The target is a STAS (sulfate transporter and anti-sigma factor antagonist) protein from Spirochaeta thermophila, possibly just one domain of it.

Target sequence: METLEIIHYLKDGDKLIFFLPRHLRAVGAYSLFTHAEKLIQEHNPSAILLDLSGTEYIDSTTIGTFLKLRACMLGRQGAFLLANIHPKVARILSDMHLYDYFSRFSDEALSRVREKVLDSVPVIDKRFLAPWYLKETHECLVKAAPALKESFLPLLRALEAKIALSCNQRAGV

The starting design was a 68-residue minibinder: MREKIQQFIWPVEDDAPYADGENLKKYAQFLIEKAEKHGLPQEVIDILKELRDGKISKQETIDRLEAL

The two are predicted to dock like this:
């Protein structure tokens, strides 16, 4: 199975529209977040729209990334929307008790927007994906859906230990 | 079915590298419970149990799940 992690986007008026790939996982999610933060700062958009019509899988880090971007936009009095959610992703979100957490939108006309000249989100080297990012995204996940806490606590504890070790090395030695 | 199995390979690739010892056992147990809840084949569950029990490595887990 070929993994497609290229995220395309454009600024359409005062909105940023991202077209997510078939499978989106931690490296792609971090790449999305990093670039979206830059674009938000540069353009101050009124809304971010994630088009999920071609997306068949998102992992827990990606869902946490959606929550981080949502929080960023809400803090700026802007909107964050998931568009054209594929049934497989709708099931993933429902299983995590988060389907109704997100503002949702259906618009088949977005396929015509996809035909425009699009930019690409730069893919971050896997080596720069830091444990703090996985920790922050999973903390957001558990805060939004407390029923998930026991499921993700072992991962959170492992990440906390890894981060603490790195911090001590920098601070103490 | 292949797609369902892939959703258990990716967490081992992406998340398990951060877990050792007792945390790895608990994380593998979480994956086992998720696989049981979603009705994955017993072969998948048995491989994840070997990971939990320290009988196979993280990479061996990936390789065996991919071979199904």
């Amino acid at each position: 199975m070929e993994t497609l992690e290229i995220i395309h986007y454009l600024k359409d008026g005062d909105k940023l529209i991202f077209f997510l790939p078939r499978h989106l996982r931690a490296v792609g999610a971090y790449s999305l977040f990093t670039h979206a933060e830059k674009l938000i700062q540069e353009h101050n958009p009124s809304a971010i729209l994630l088009d999920l019509s071609g997306t068949e899988y998102i992992d827990s880090t990606t869902i946490g990334t959606f929550l981080k971007l949502r929080a960023c936009m809400l803090g700026r009095q802007g909107a964050f929307l998931l568009a054209n959610i594929h049934p497989k992703v709708a099931r993933i979100l429902s299983d995590m008790h988060l389907y109704d957490y997100f503002s949702r939108f259906s618009d088949e006309a977005l396929s015509r927007v996809r035909e425009k000249v699009l930019d690409s989100v730069p893919v971050i080297d896997k080596r720069f994906l830091a444990p703090w990012y996985l920790k922050e995204t999973h903390e957001c996940l558990v805060k939004a859906a407390p029923a998930l806490k026991e499921s993700f606590l072992p991962l959170l504890r492992a990440l906390e230990a890894k981060i603490a070790l790195s911090c001590n090395q920098r601070a103490g030695v | 079915m292949r797609e369902k199995i892939q959703q258990f390979i990716w967490p081992v690739e992406d998340d398990a590298p951060y877990a050792d010892g007792e945390n790895l056992k608990k994380y593998a147990q979480f994956l086992i419970e998720k696989a049981e809840k979603h009705g994955l084949p017993q072969e998948v569950i048995d491989i994840l149990k070997e990971l939990r029990d320290g009988k196979i490595s993280k990479q061996e887990t990936i390789d065996r799940l991919e071979a199904l």

The site combined a charged stretch of target loops, around R22, R25, E56 and D59, with a more hydrophobic helical surface including L134, F152, L155 and L159. The binder met it with its first two helices. All structures and binding effects described here were inferred by computation, not observed in experiments.

## D15E

The mutant with D15E, in the binder's first helix, was about level with the starting design by the score. D15 had rested against target L155; the longer glutamate kept that contact and reached target S60 with a hydrogen bond. The extra bond brought no evident gain, and the swap was dropped.

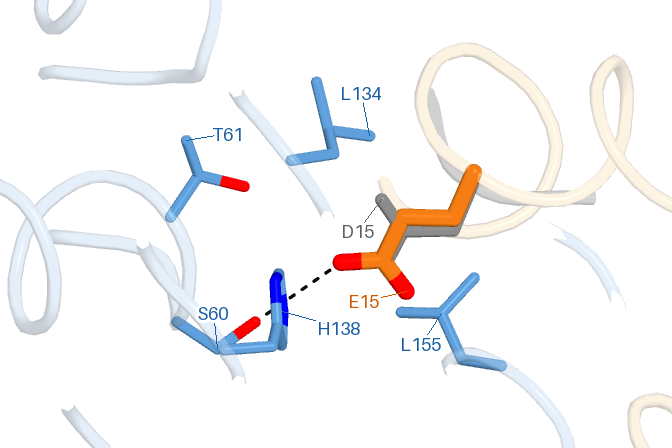
D15E near target S60 and L155, with the old side chain gray, the new one orange and target residues blue. In every panel, a dashed line is a polar contact in that particular model; the text counts only contacts that most of the models share.

## E3K

E3K, near the start of the same helix, was expected to hurt. E3 had formed a salt bridge with target K88 while lying close to the like-charged target E56. Reversing the charge would exchange attraction to K88 for repulsion, but the mutant could not be placed reliably, so that explanation remained tentative.

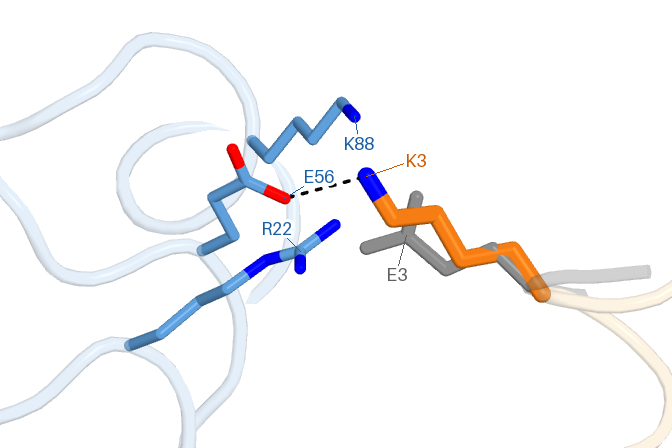
E3K beside target R22, E56 and K88.

## D15Y

With D15Y, the binder was far more likely to bind, by the model. Tyrosine retained the aspartate's contact with target L155, added packing against target H138, and hydrogen-bonded to target D59 and T61. An aromatic ring tipped with a hydroxyl seemed well suited to a spot offering both nonpolar surface and polar partners. This mutant became the current lead.

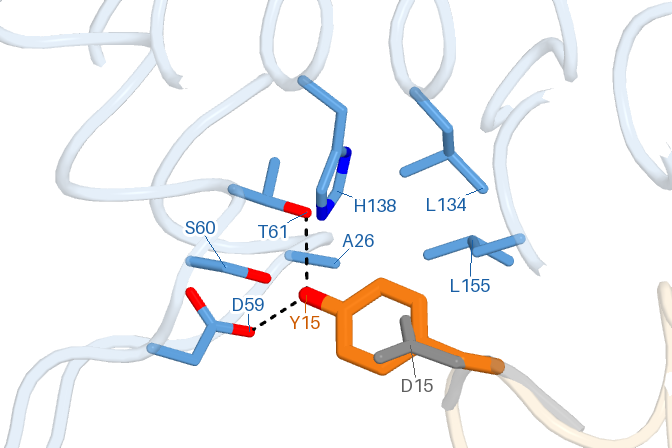
D15Y among target D59, T61, H138 and L155.

## E3K with Y15

Made on the tyrosine-bearing lead, E3K was inferior by the score. This time the lysine could be located: it sat near target K88, where glutamate had made a salt bridge. Two neighboring positive charges were a plausible cause, and E3 stayed.

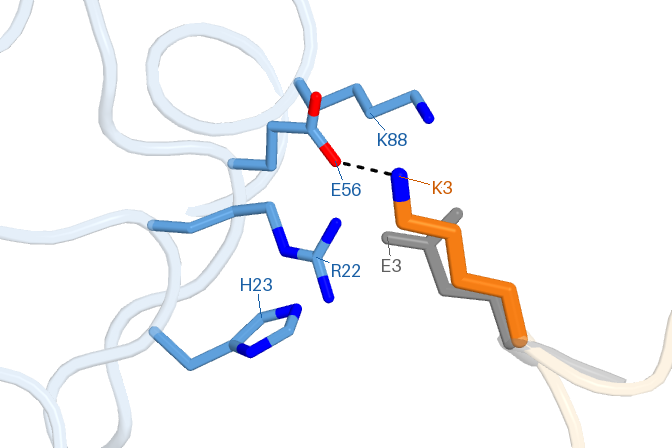
E3K near target R22, H23, E56 and K88.

## Y15H

Y15H was expected to hurt badly. Histidine still hydrogen-bonded to target T61 and touched L155, but lost tyrosine's bond to target D59 and its packing on H138. The smaller ring was probably too short to reach all these partners at once.

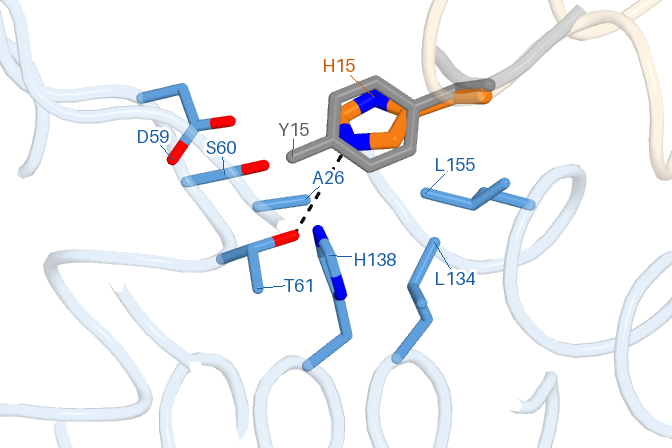
Y15H with target D59, T61, H138 and L155.

## E3M

The E3M mutant was much less likely to bind than the current lead, by the model. Methionine could not replace glutamate's salt bridge to target K88, and a long, greasy side chain may have been ill suited to these charged surroundings. No dependable arrangement of the complex emerged to confirm that.

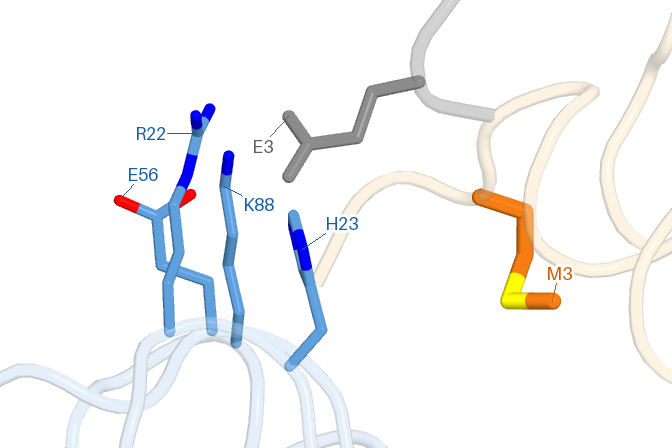
E3M overlaid on the earlier design's pose, near target R22, E56 and K88.

## N23T

N23T, in the binder's second helix, came out inferior by the score. In the current lead, N23 lay against target R157 and A158, whereas threonine reached only A158. The lost contact may have mattered, as may threonine's branched shape, which tends to sit poorly in helices.

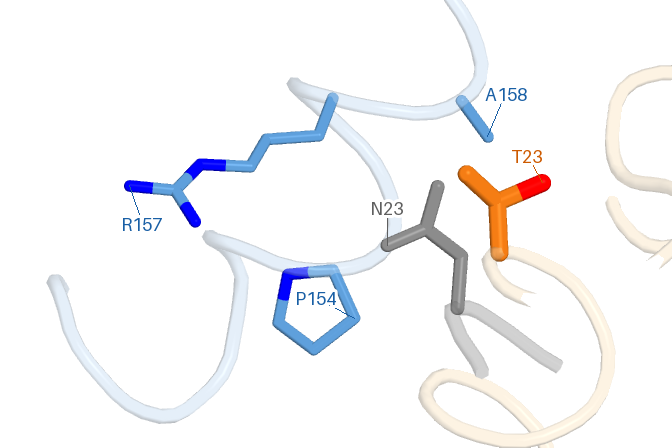
N23T next to target P154, R157 and A158.

## E13S

Swapping in serine with E13S, in the first helix, left the binder far less likely to bind, by the model. E13 had formed a salt bridge with target R25, which a short, neutral serine could not reproduce. The mutant's position on the target was uncertain, but the result suggested that this charge pair mattered.

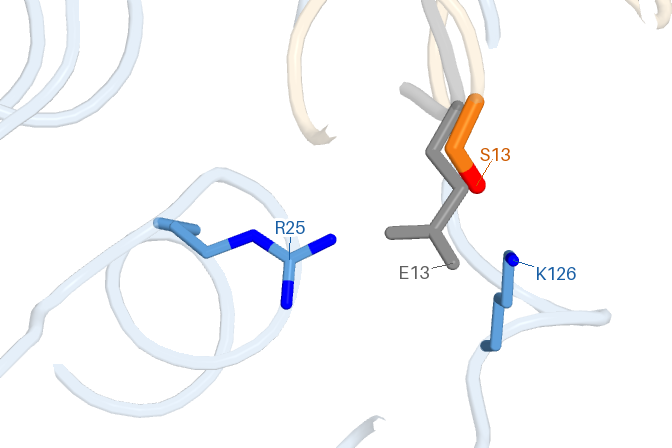
E13S superimposed on the earlier design's pose, with target R25 and K126.

## E13P

E13P was far inferior to the current lead by the score. Proline also removed the acid that paired with target R25, and again no trustworthy complex was predicted. It may have distorted the helix too, but since serine fared badly as well, the missing charge was the simplest shared explanation.

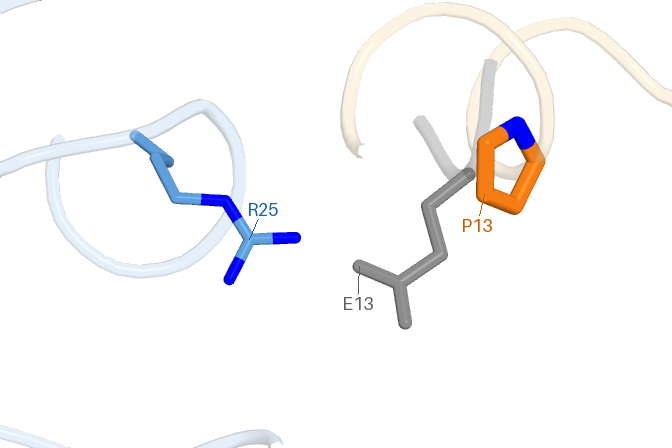
E13P laid onto the earlier design's pose, beside target R25.

## K37E

K37E, in the second helix, was expected to hurt considerably. K37 had no persistent contact with the target and the mutant could not be positioned with confidence, so the contacts did not explain the result. Repulsion from the nearby target D95 was one possibility.

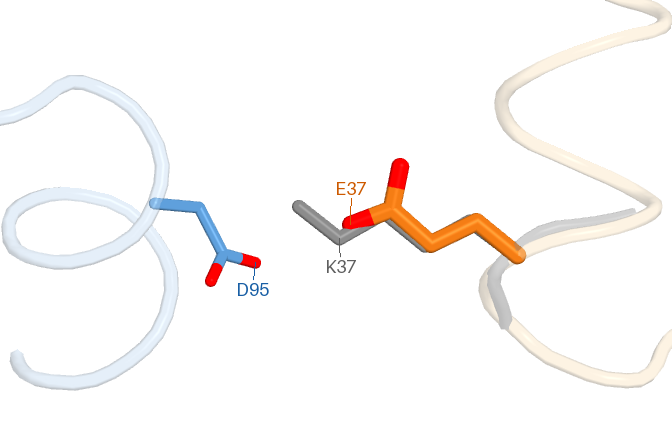
K37E overlaid on the earlier design's pose, with target D95.

## A19M

A19M, in the loop between the binder's first two helices, was far superior by the score. Alanine had only grazed target A158, while methionine lay against both A158 and L155, probably covering hydrophobic surface that the methyl group could not reach.

The neighbors adjusted too: binder N23 left target A158 and gained target P154, and binder F30 picked up target F152. This mutant became the current lead, carrying both Y15 and M19.

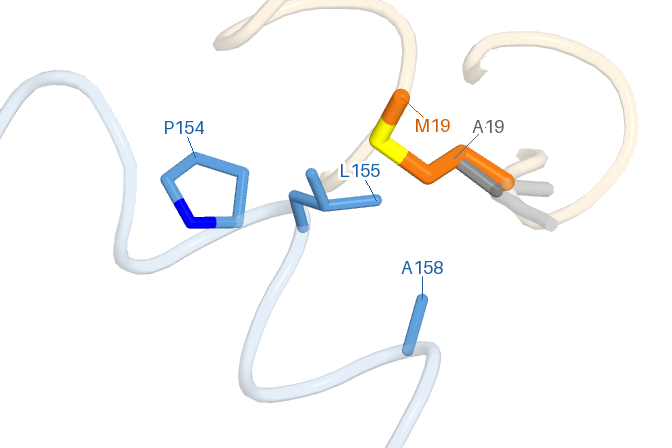
A19M against target P154, L155 and A158.

## Y15W

By the model, Y15W made binding much less likely. Tryptophan packed against target T61, L134, H138 and L155, but gave up tyrosine's hydrogen bonds to D59 and to T61, including its backbone. Binder M19 also lost target A158, and binder F30 lost target F152. The bulkier ring apparently disturbed the surrounding fit, and its extra packing did not compensate for the missing bonds.

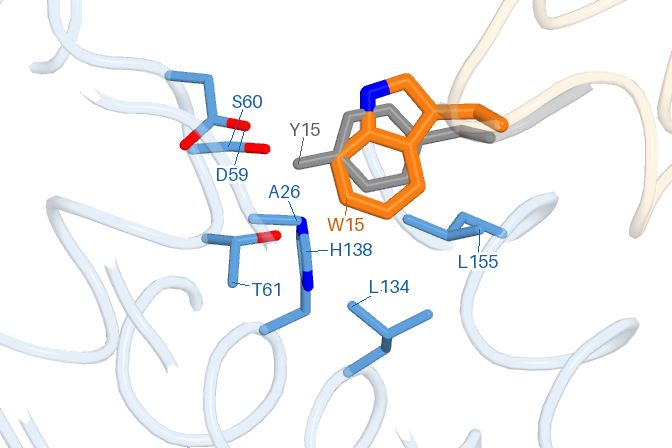
Y15W among target D59, T61, L134, H138 and L155.

## E3S

E3S was expected to make little difference. In the current lead, E3 formed its salt bridge with target R22, still close to target E56; serine merely brushed target K88. A salt bridge here thus seemed dispensable, perhaps because removing the acid also relieved repulsion from E56. Loss of charge alone was therefore unlikely to explain the earlier methionine result. E3 was kept.

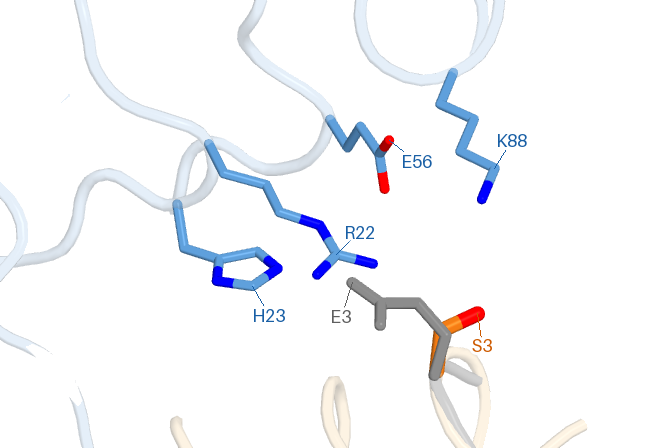
E3S near target R22, E56 and K88.

## E3D

The E3D mutant roughly tied with the current lead by the score. The shorter acid paired with target K88 instead of R22 and remained near target E56. One salt bridge seemed about as useful as the other, and the lead was unchanged.

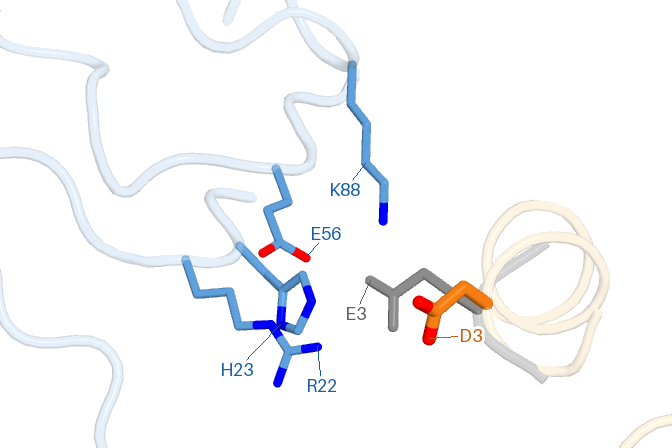
E3D beside target R22, E56 and K88.

## M19L

With M19L, the binder was about as likely to bind as before, by the model. Leucine kept methionine's packing on target L155 but not on A158, suggesting that covering L155 was the more important job of this loop residue. M19 was retained.

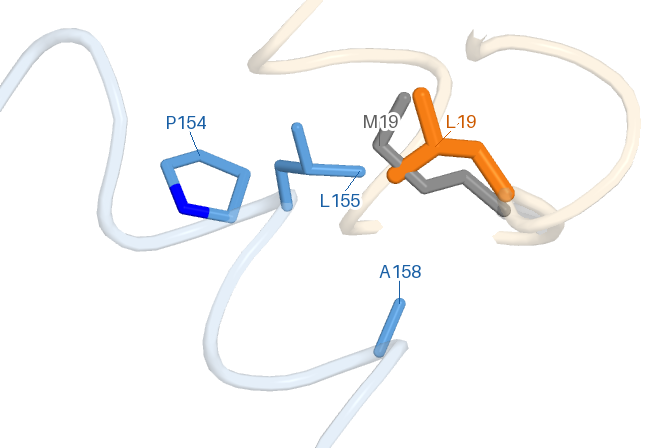
M19L with target P154, L155 and A158.

## Y18R

Y18R, in the first helix, was expected to hurt severely. Y18 had lain across target L134, L159 and K162. Arginine would bring a positive charge to two leucines and a lysine, a likely mismatch, although the mutant yielded no reliable complex in which to check this.

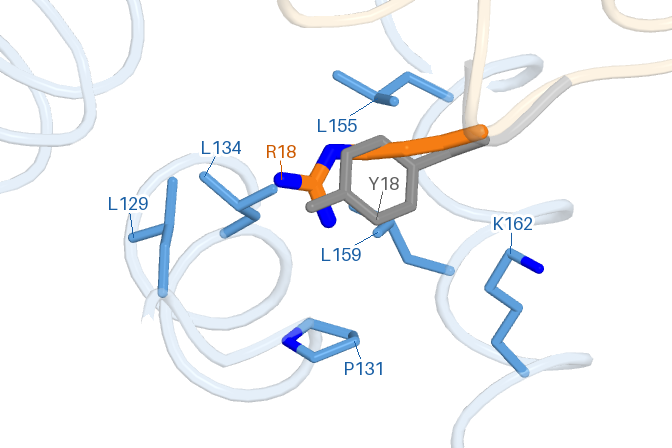
Y18R superimposed on the earlier design's pose, near target L134, L159 and K162.

## What the predictions favored

The best design overall combined D15Y and A19M and was far superior to the start by the score, with a confidently predicted interface.

Final sequence: MREKIQQFIWPVEDYAPYMDGENLKKYAQFLIEKAEKHGLPQEVIDILKELRDGKISKQETIDRLEAL

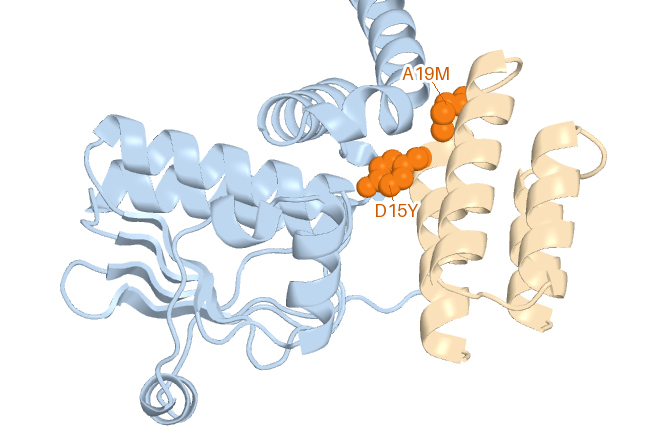
The whole final complex, with the target pale blue, the binder pale orange and the side chains that differ from the start as orange spheres.

The predictions favored tyrosine at binder position 15, packing on target H138 and L155 while hydrogen-bonding to D59 and T61; neither acids nor the other rings tested matched it. They also favored a sizable hydrophobic residue, methionine or leucine, at binder position 19 over target L155, tyrosine at 18 against the target's leucines, and glutamate at 13 opposite target R25. Binder Q7, W10, D14, K26, F30 and H38 contacted the target too, but were never varied.

Binder position 3 tolerated either acid or a small polar serine. The modelled outcomes argued against lysine or methionine there, serine or proline at 13, arginine at 18, threonine at 23 and glutamate at 37.